The target was a DUF2799 domain-containing protein from Symbiopectobacterium, and the binder was a 126-residue nanobody.

Target sequence: MRFGYVLCLTLVLASCQISQTPSPERSHSLWYNMGLNDAMTGNVVKDNDALVEWSGDTAIDRSHYLRGYQDGQATLCHATQLEEWGKAGKDFPASCDGTENAEQLRQIWQKHAAQNY

Starting nanobody: EVQLVESGGGVVQPGGSLRLSCAASGFTISDYFMYWYRQAAGIERELIASINGDGETLYVKSVKGRFTISRDNSENTMYLQMNSLRAEDTGLYYCAKNDPPWISDDYVRLGFKLYWGQGTLVTVSS

This is the structural model for those sequences.
């Protein structure tokens, strides 16, 4: 038997070593997820002072917060979602006010919000 | 079928303690971001604590140092230990989970969604 099996083992070990990297990036995922949640729940984006005040912690990760917030805006701020928000009687989401389509989305939301009243 | 059932709410004096539970079924809680929200009368629901799949936590300032989020993976249950309770802590407390799993790298493409429980009422009054 030749040592061809040894070569396959070394490739597997290299793959396993790459996957063993701990995820200090997971603390960044908390800030990303908070930004995503803020946008998806219709909250205004937070600046550095607001993030410090909100968390009670000076060690904030605003860059990952902003990435999550932008992704939340991209998920929420379109016609079908704003129709559903209006039908549900929710206020217009402030996270959509800064988007390119904000005026159109507000009109869609307002049409369905008025039907609830 | 995803279900989240909160319990442990009640009436308590200022300075007192309560422990809330969130029993989860239909998914494994350690695979997802999990949250506690609260809602006071006339106010929008607010995020107060989160926990990721590695057990790392994040709190808002108003509860940091007083509240502790935790989970028991063998019971598929998340907890909120609330100490030093104040009148302003009165409200409905909800647990929530998001889709997709917490280690996902494309929440927009995969479709971010929150699932909610029915809430448990906490009243802090003298």
């Amino acid at each position: 038997m030749r040592f061809g099996y040894v070569l396959c083992l070394t490739l597997v070990l290299a793959s396993c070593q790459i996957s063993q990297t701990p995820s200090p990036e997971r603390s960044h995922s908390l800030w990303y997820n908070m930004g995503l949640n803020d946008a998806m729940t219709g909250n205004v984006v937070k600046d550095n002072d607001a993030l410090v005040e909100w968390s009670g912690d000076t060690a904030i990760d605003r860059s990952h917060y902003l990435r999550g917030y932008q992704d939340g805006q991209a998920t929420l701020c379109h016609a079908t979602q704003l129709e559903e928000w209006g039908k549900a009687g929710k206020d217009f989401p402030a996270s959509c006010d800064g988007t390119e389509n904000a005026e159109q989305l507000r009109q869609i939301w307002q049409k369905h919000a008025a039907q609830n009243y | 079928e995803v279900q989240l059932v909160e319990s442990g709410g009640g009436v308590v004096q200022p300075g007192g303690s309560l422990r809330l539970s969130c029993a989860a079924s239909g998914f494994t809680i350690s695979d997802y971001f999990m949250y506690w929200y609260r809602q006071a009368a006339g106010i929008e629901r607010e995020l107060i604590a989160s926990i990721n799949g590695d057990g790392e936590t994040l709190y808002v300032k108003s509860v940091k140092g007083r509240f502790t989020i935790s989970r028991d993976n063998s019971e598929n249950t998340m907890y909120l230990q609330m100490n030093s309770l104040r009148a302003e802590d009165t409200g409905l407390y909800y647990c929530a989970k998001n889709d997709p799993p917490w280690i996902s790298d494309d929440y927009v493409r995969l479709g971010f969604k929150l699932y909610w429980g029915q809430g448990t009422l906490v009243t802090v009054s003298s």

The site was largely helical, centred on target residues Leu30 to Met40, with a second patch from Glu53 to Asp57. Initially, the nanobody's binding loops (CDRs) covered much of the first stretch, while its framework lay against target Trp54 and formed salt bridges with Glu53 and Asp57. Numbering is sequential along each chain and follows no antibody scheme.

All structures and outcomes described here were computed, and none was measured in an assay.

## Mutant 1: Trp102Glu

In the predictions, Trp102Glu appeared neutral for binding. The CDR3 tryptophan had rested against target Arg26, whereas glutamate only grazed His28. Binder Asn52 gained a hydrogen bond to the His28 backbone, but packing against target Ser29 and Asp71 was lost. The large ring seemed dispensable here, though the replacement was not kept.

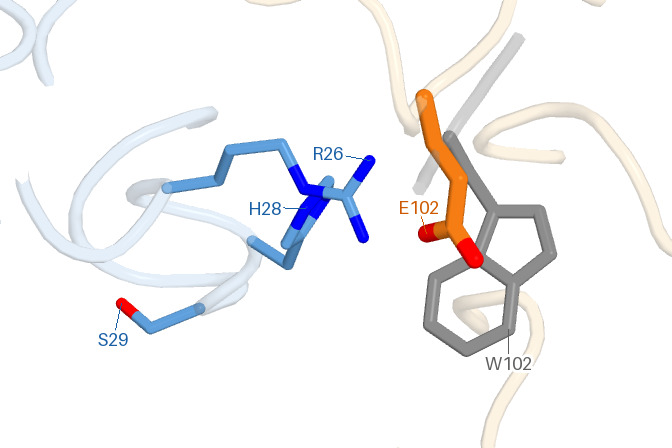
Trp102Glu, with the old side chain in gray, the new one in orange, and target Arg26, His28 and Ser29 in blue. Only one of the repeated predictions is pictured each time, with dashes for its possible hydrogen bonds; the text goes by what most predictions agree on, which may be fewer bonds.

## Mutant 2: Asn52Glu

Asn52Glu was predicted to make the nanobody a looser binder than its parent. The CDR2 asparagine had packed against target Leu30, and the mutant could not be placed reliably. A longer, charged side chain may have been unwelcome beside that hydrophobic residue. Asn52 stayed.

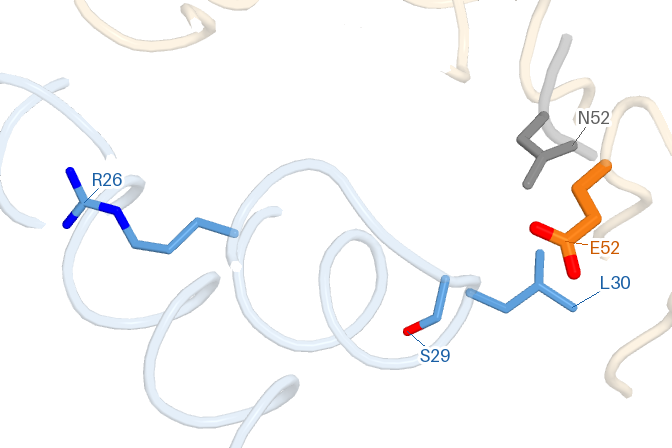
Asn52Glu beside target Arg26, Ser29 and Leu30.

## Mutant 3: Leu58Tyr

Leu58Tyr gave far weaker predicted binding than the parent. This CDR2 leucine had nestled against target Leu30, Trp31 and Met34. No trustworthy arrangement emerged for the mutant, but tyrosine's rigid ring and polar hydroxyl plausibly fitted that nonpolar patch poorly. Leucine was retained.

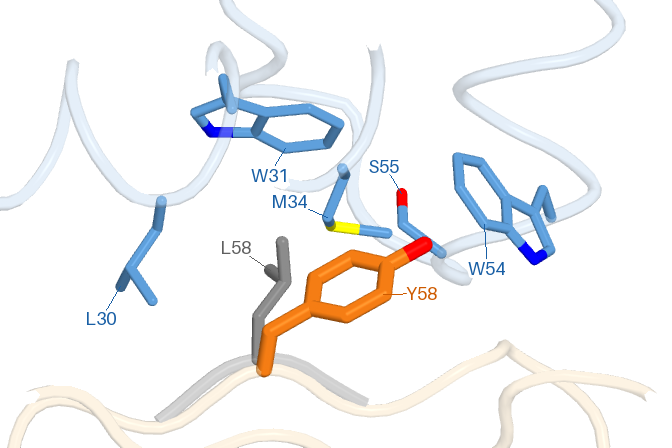
Leu58Tyr laid onto the parent's pose, with target Leu30, Trp31, Met34, Trp54 and Ser55.

## Mutant 4: Ile103Gly

Versus the parent, the Ile103Gly mutant was computed to be the stronger binder. Isoleucine had made no consistent contact from this CDR3 position, whereas glycine formed a main-chain hydrogen bond with the backbone of target Ser27. Removing the branched side chain probably let the loop approach more closely. Binder Asn52 also gained a hydrogen bond to the target's His28 backbone, while binder Lys61 lost its packing against Glu53. This mutant became the parent.

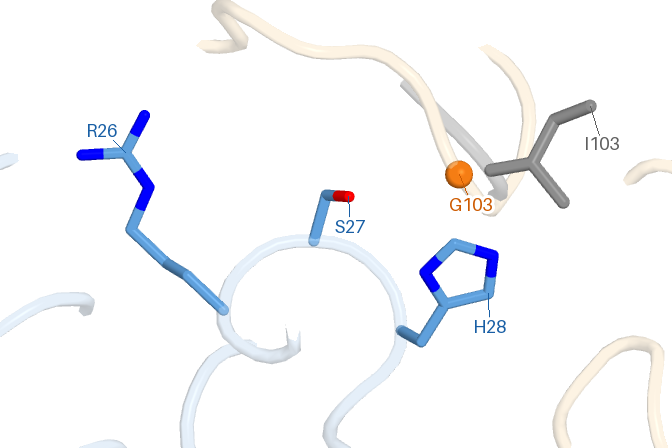
Ile103Gly near target Arg26, Ser27 and His28.

## Mutant 5: Glu56Thr

In the modelling, Glu56Thr appeared to compromise binding severely. The CDR2 glutamate had only brushed target Leu30, yet the mutant had no dependable placement. So light a contact did not explain so large a loss. The parent was unchanged.

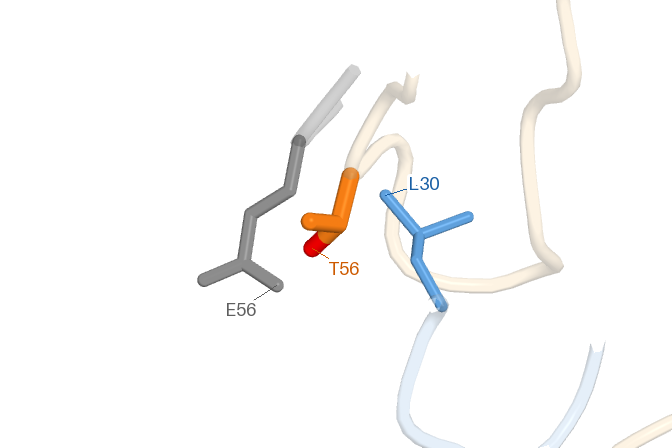
Glu56Thr beside target Leu30.

## Mutant 6: Asp99Leu and Trp102Glu

Asp99Leu and Trp102Glu together made the nanobody a tighter predicted binder. In CDR3, position 99 had no stable target contact before or after, while Glu102 preserved tryptophan's packing against target His28 and added a hydrogen bond to it. Binder Tyr107 gained a hydrogen bond to target Asn33, and binder Lys64 packed against Asp57. Hydrogen bonds to target Ser27 and Ser55 were lost, as was binder Tyr35's packing on Asn33.

A carboxylate is a good partner for histidine, but Trp102Glu alone had been neutral in an earlier parent, so neither replacement could take sole credit. Both were carried forward.

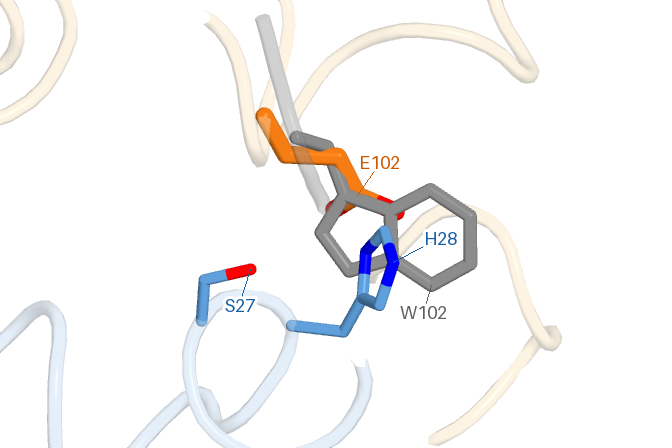
Trp102Glu near target Ser27 and His28.

## Mutant 7: Asn98Asp and Tyr107Trp

With Asn98Asp and Tyr107Trp, computed binding was much weaker than the parent's. In CDR3, position 98 traded a marginal contact with target Asn33 for a salt bridge to Arg26. Tyr107 had hydrogen-bonded to target Asn33 and leaned on Leu36, whereas tryptophan found no lasting partner. Losing the tyrosine's contacts may have outweighed the new charge pair, although neither replacement was tested alone. Both were dropped.

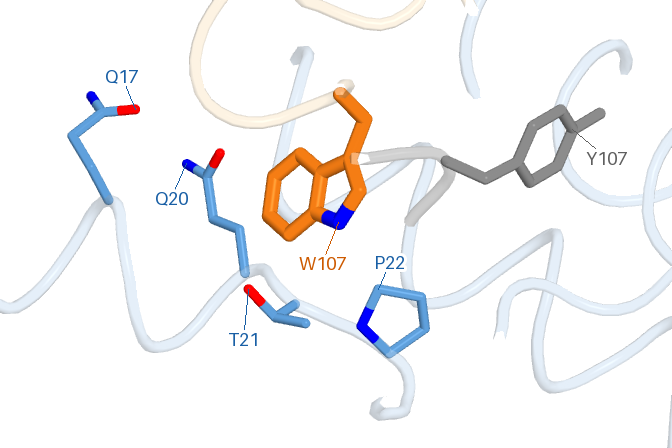
Tyr107Trp, with the parent laid onto the new pose, near target Gln17, Gln20, Thr21 and Pro22.

## Mutant 8: Val108Thr

The Val108Thr mutant was predicted to bind about as well as the parent. The CDR3 valine had packed against target Asp71, while threonine skimmed Tyr32, Leu36, Met40, Asp71 and Thr75. The two side chains have similar shapes, and the added hydroxyl apparently found no useful partner. Valine remained.

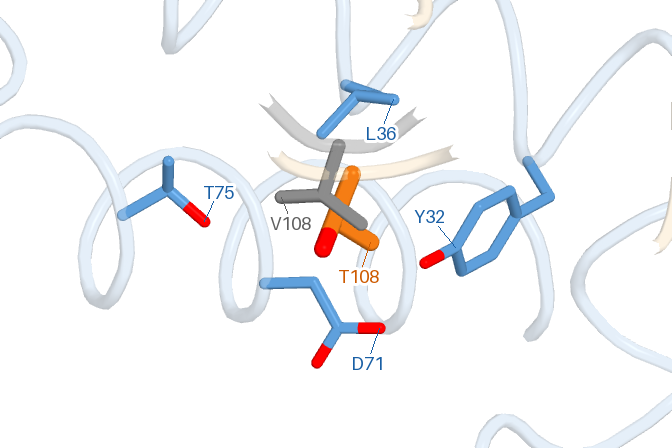
Val108Thr among target Tyr32, Leu36, Asp71 and Thr75.

## Mutant 9: Asn52Arg and Phe112Leu

As modelled, Asn52Arg with Phe112Leu appeared to impair binding greatly. In CDR2, Asn52 had hydrogen-bonded to the target's His28 backbone and touched Leu30, while Phe112 in CDR3 had covered target Asn37 and Met40. The mutant's position on the target was uncertain. Arginine may have been too long, or leucine too small, but their effects could not be separated. Neither was kept.

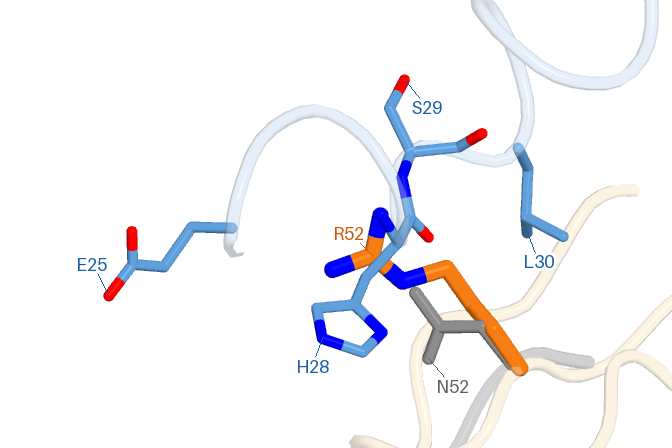
Asn52Arg laid onto the parent's pose, with target Glu25, His28, Ser29 and Leu30.

## Mutant 10: Phe33Met

Phe33Met was expected to loosen binding relative to the parent. At this CDR1 position, both side chains lay against target His28, Ser29, Leu30 and Asn33, so the contacts offered no explanation. One possibility was that flexible methionine cost more to hold in place than a rigid ring. Phenylalanine stayed.

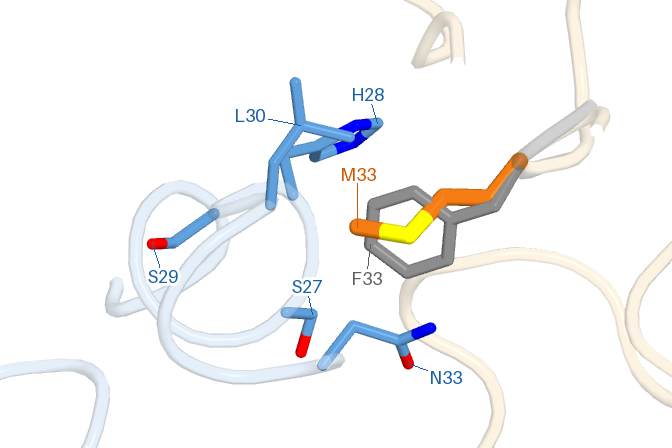
Phe33Met with target Ser27, His28, Ser29, Leu30 and Asn33.

## Mutant 11: Asn98Leu and Glu102Trp

Asn98Leu with Glu102Trp came out far weaker than the parent in predicted binding. In CDR3, Leu98 reached target Leu36, and Trp102 still touched His28 but lacked glutamate's hydrogen bond. The nanobody shifted, gaining hydrogen bonds to target Asn37 and Ser55, while its Tyr107 lost hold of Asn33 and Leu36. That rearrangement may have caused the decline, which could not be assigned to either replacement. Both were discarded.

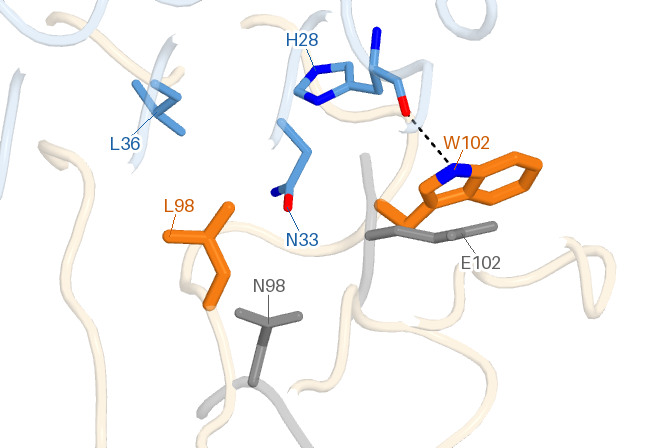
Glu102Trp and Asn98Leu with target His28, Asn33 and Leu36.

## Mutant 12: Pro100Val

Versus the parent, Pro100Val was modelled as a roughly equal binder. Neither residue engaged the target consistently from this CDR3 position, and proline's constrained ring seemed unnecessary for the loop. The parent was retained.

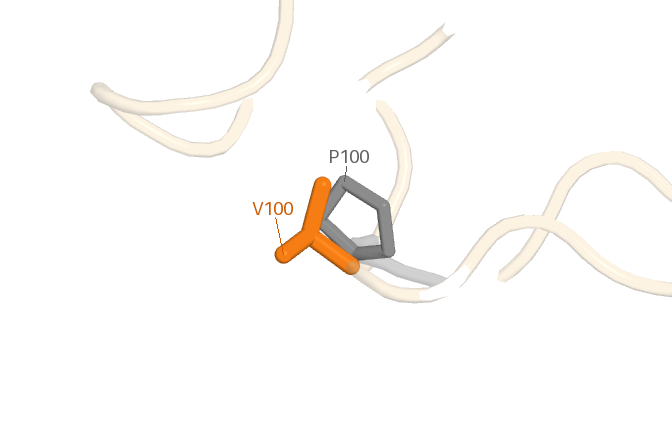
Pro100Val, with no target residue near enough to draw.

## Mutant 13: Pro100Gly

In the predictions, Pro100Gly appeared to boost binding. Glycine made no regular target contact either, but binder Tyr35 now packed against target Asn33 and binder Tyr107 against Tyr32, while binder Val108 left Asp71. Because valine had brought no gain, the benefit probably came from glycine's unusual backbone freedom, which could let CDR3 settle differently. This mutant became the parent.

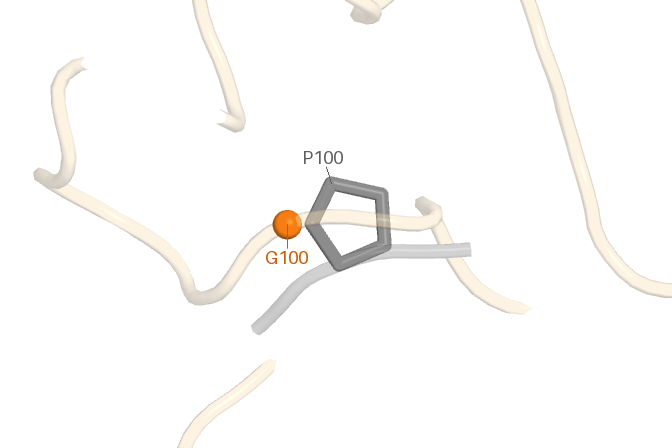
Pro100Gly, with no target residue within drawing range.

## Mutant 14: Phe33Val

Phe33Val left predicted binding neither clearly tighter nor looser. The smaller CDR1 side chain retained only target Leu30, while binder Ser50 and Glu56 gained contacts around Ser29 and Leu30. The hydrogen bond from binder Glu102 to His28 disappeared, as did binder Tyr107's packing on Leu36. Unlike methionine, compact valine may have left room for neighbours to compensate. It was not adopted.

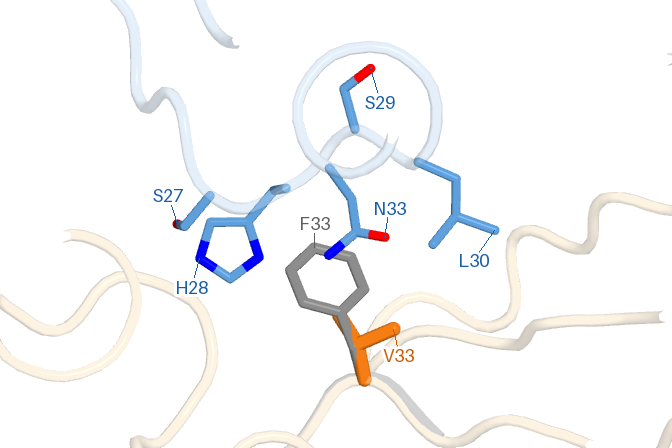
Phe33Val with target Ser27, His28, Ser29, Leu30 and Asn33.

## Mutant 15: Tyr107Pro

Tyr107Pro gave much weaker computed binding than the parent. Proline still touched target Leu36 but lost tyrosine's packing against Tyr32 and its hydrogen bond to Asn33. Binder Tyr35 also stopped packing against Asn33. Proline offers neither an aromatic face nor a hydroxyl, and it may also have distorted CDR3. Tyrosine was kept.

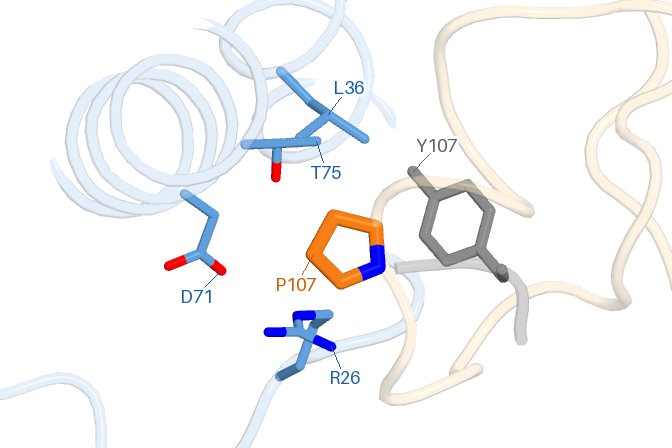
Tyr107Pro, with the parent laid onto the new pose, near target Arg26, Leu36, Asp71 and Thr75.

## The resulting design

The best design carried Asp99Leu, Pro100Gly, Trp102Glu and Ile103Gly, all in CDR3. It was predicted to bind far better than the starting nanobody, with a confidently modelled interface.

Final nanobody: EVQLVESGGGVVQPGGSLRLSCAASGFTISDYFMYWYRQAAGIERELIASINGDGETLYVKSVKGRFTISRDNSENTMYLQMNSLRAEDTGLYYCAKNLGPEGSDDYVRLGFKLYWGQGTLVTVSS

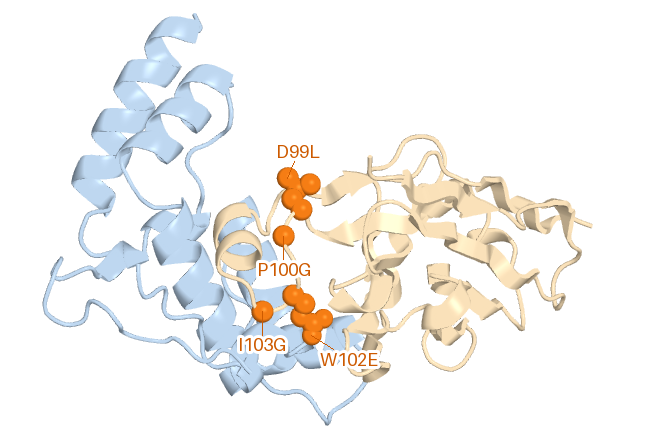
The final complex, with the target in pale blue, the binder in pale orange and side chains that differ from the start as orange spheres.

The predictions favored a CDR3 with glycines at 100 and 103, probably for backbone freedom and close approach. They also favored Glu102, introduced alongside Leu99, as a hydrogen-bonding partner for target His28, and Tyr107 for packing against target Tyr32 and Leu36 while hydrogen-bonding to Asn33.

Around target Leu30, the preferred binder residues were small, neutral Asn52, aliphatic Leu58, and phenylalanine or valine at 33. Binder Tyr35 held target Asn33, and binder Phe112 covered Met40. The framework supplied hydrophobic Leu47 and Val60 for target Trp54, and positive Lys61 and Lys64 for target Glu53 and Asp57, although these framework positions were never varied.

The predictions argued against glutamate at binder position 52, tyrosine at 58, methionine at 33, proline at 107 and, for unclear reasons, threonine at 56. They also disfavored every mutant that broke the hydrogen bond between binder Tyr107 and target Asn33, even when new contacts formed elsewhere.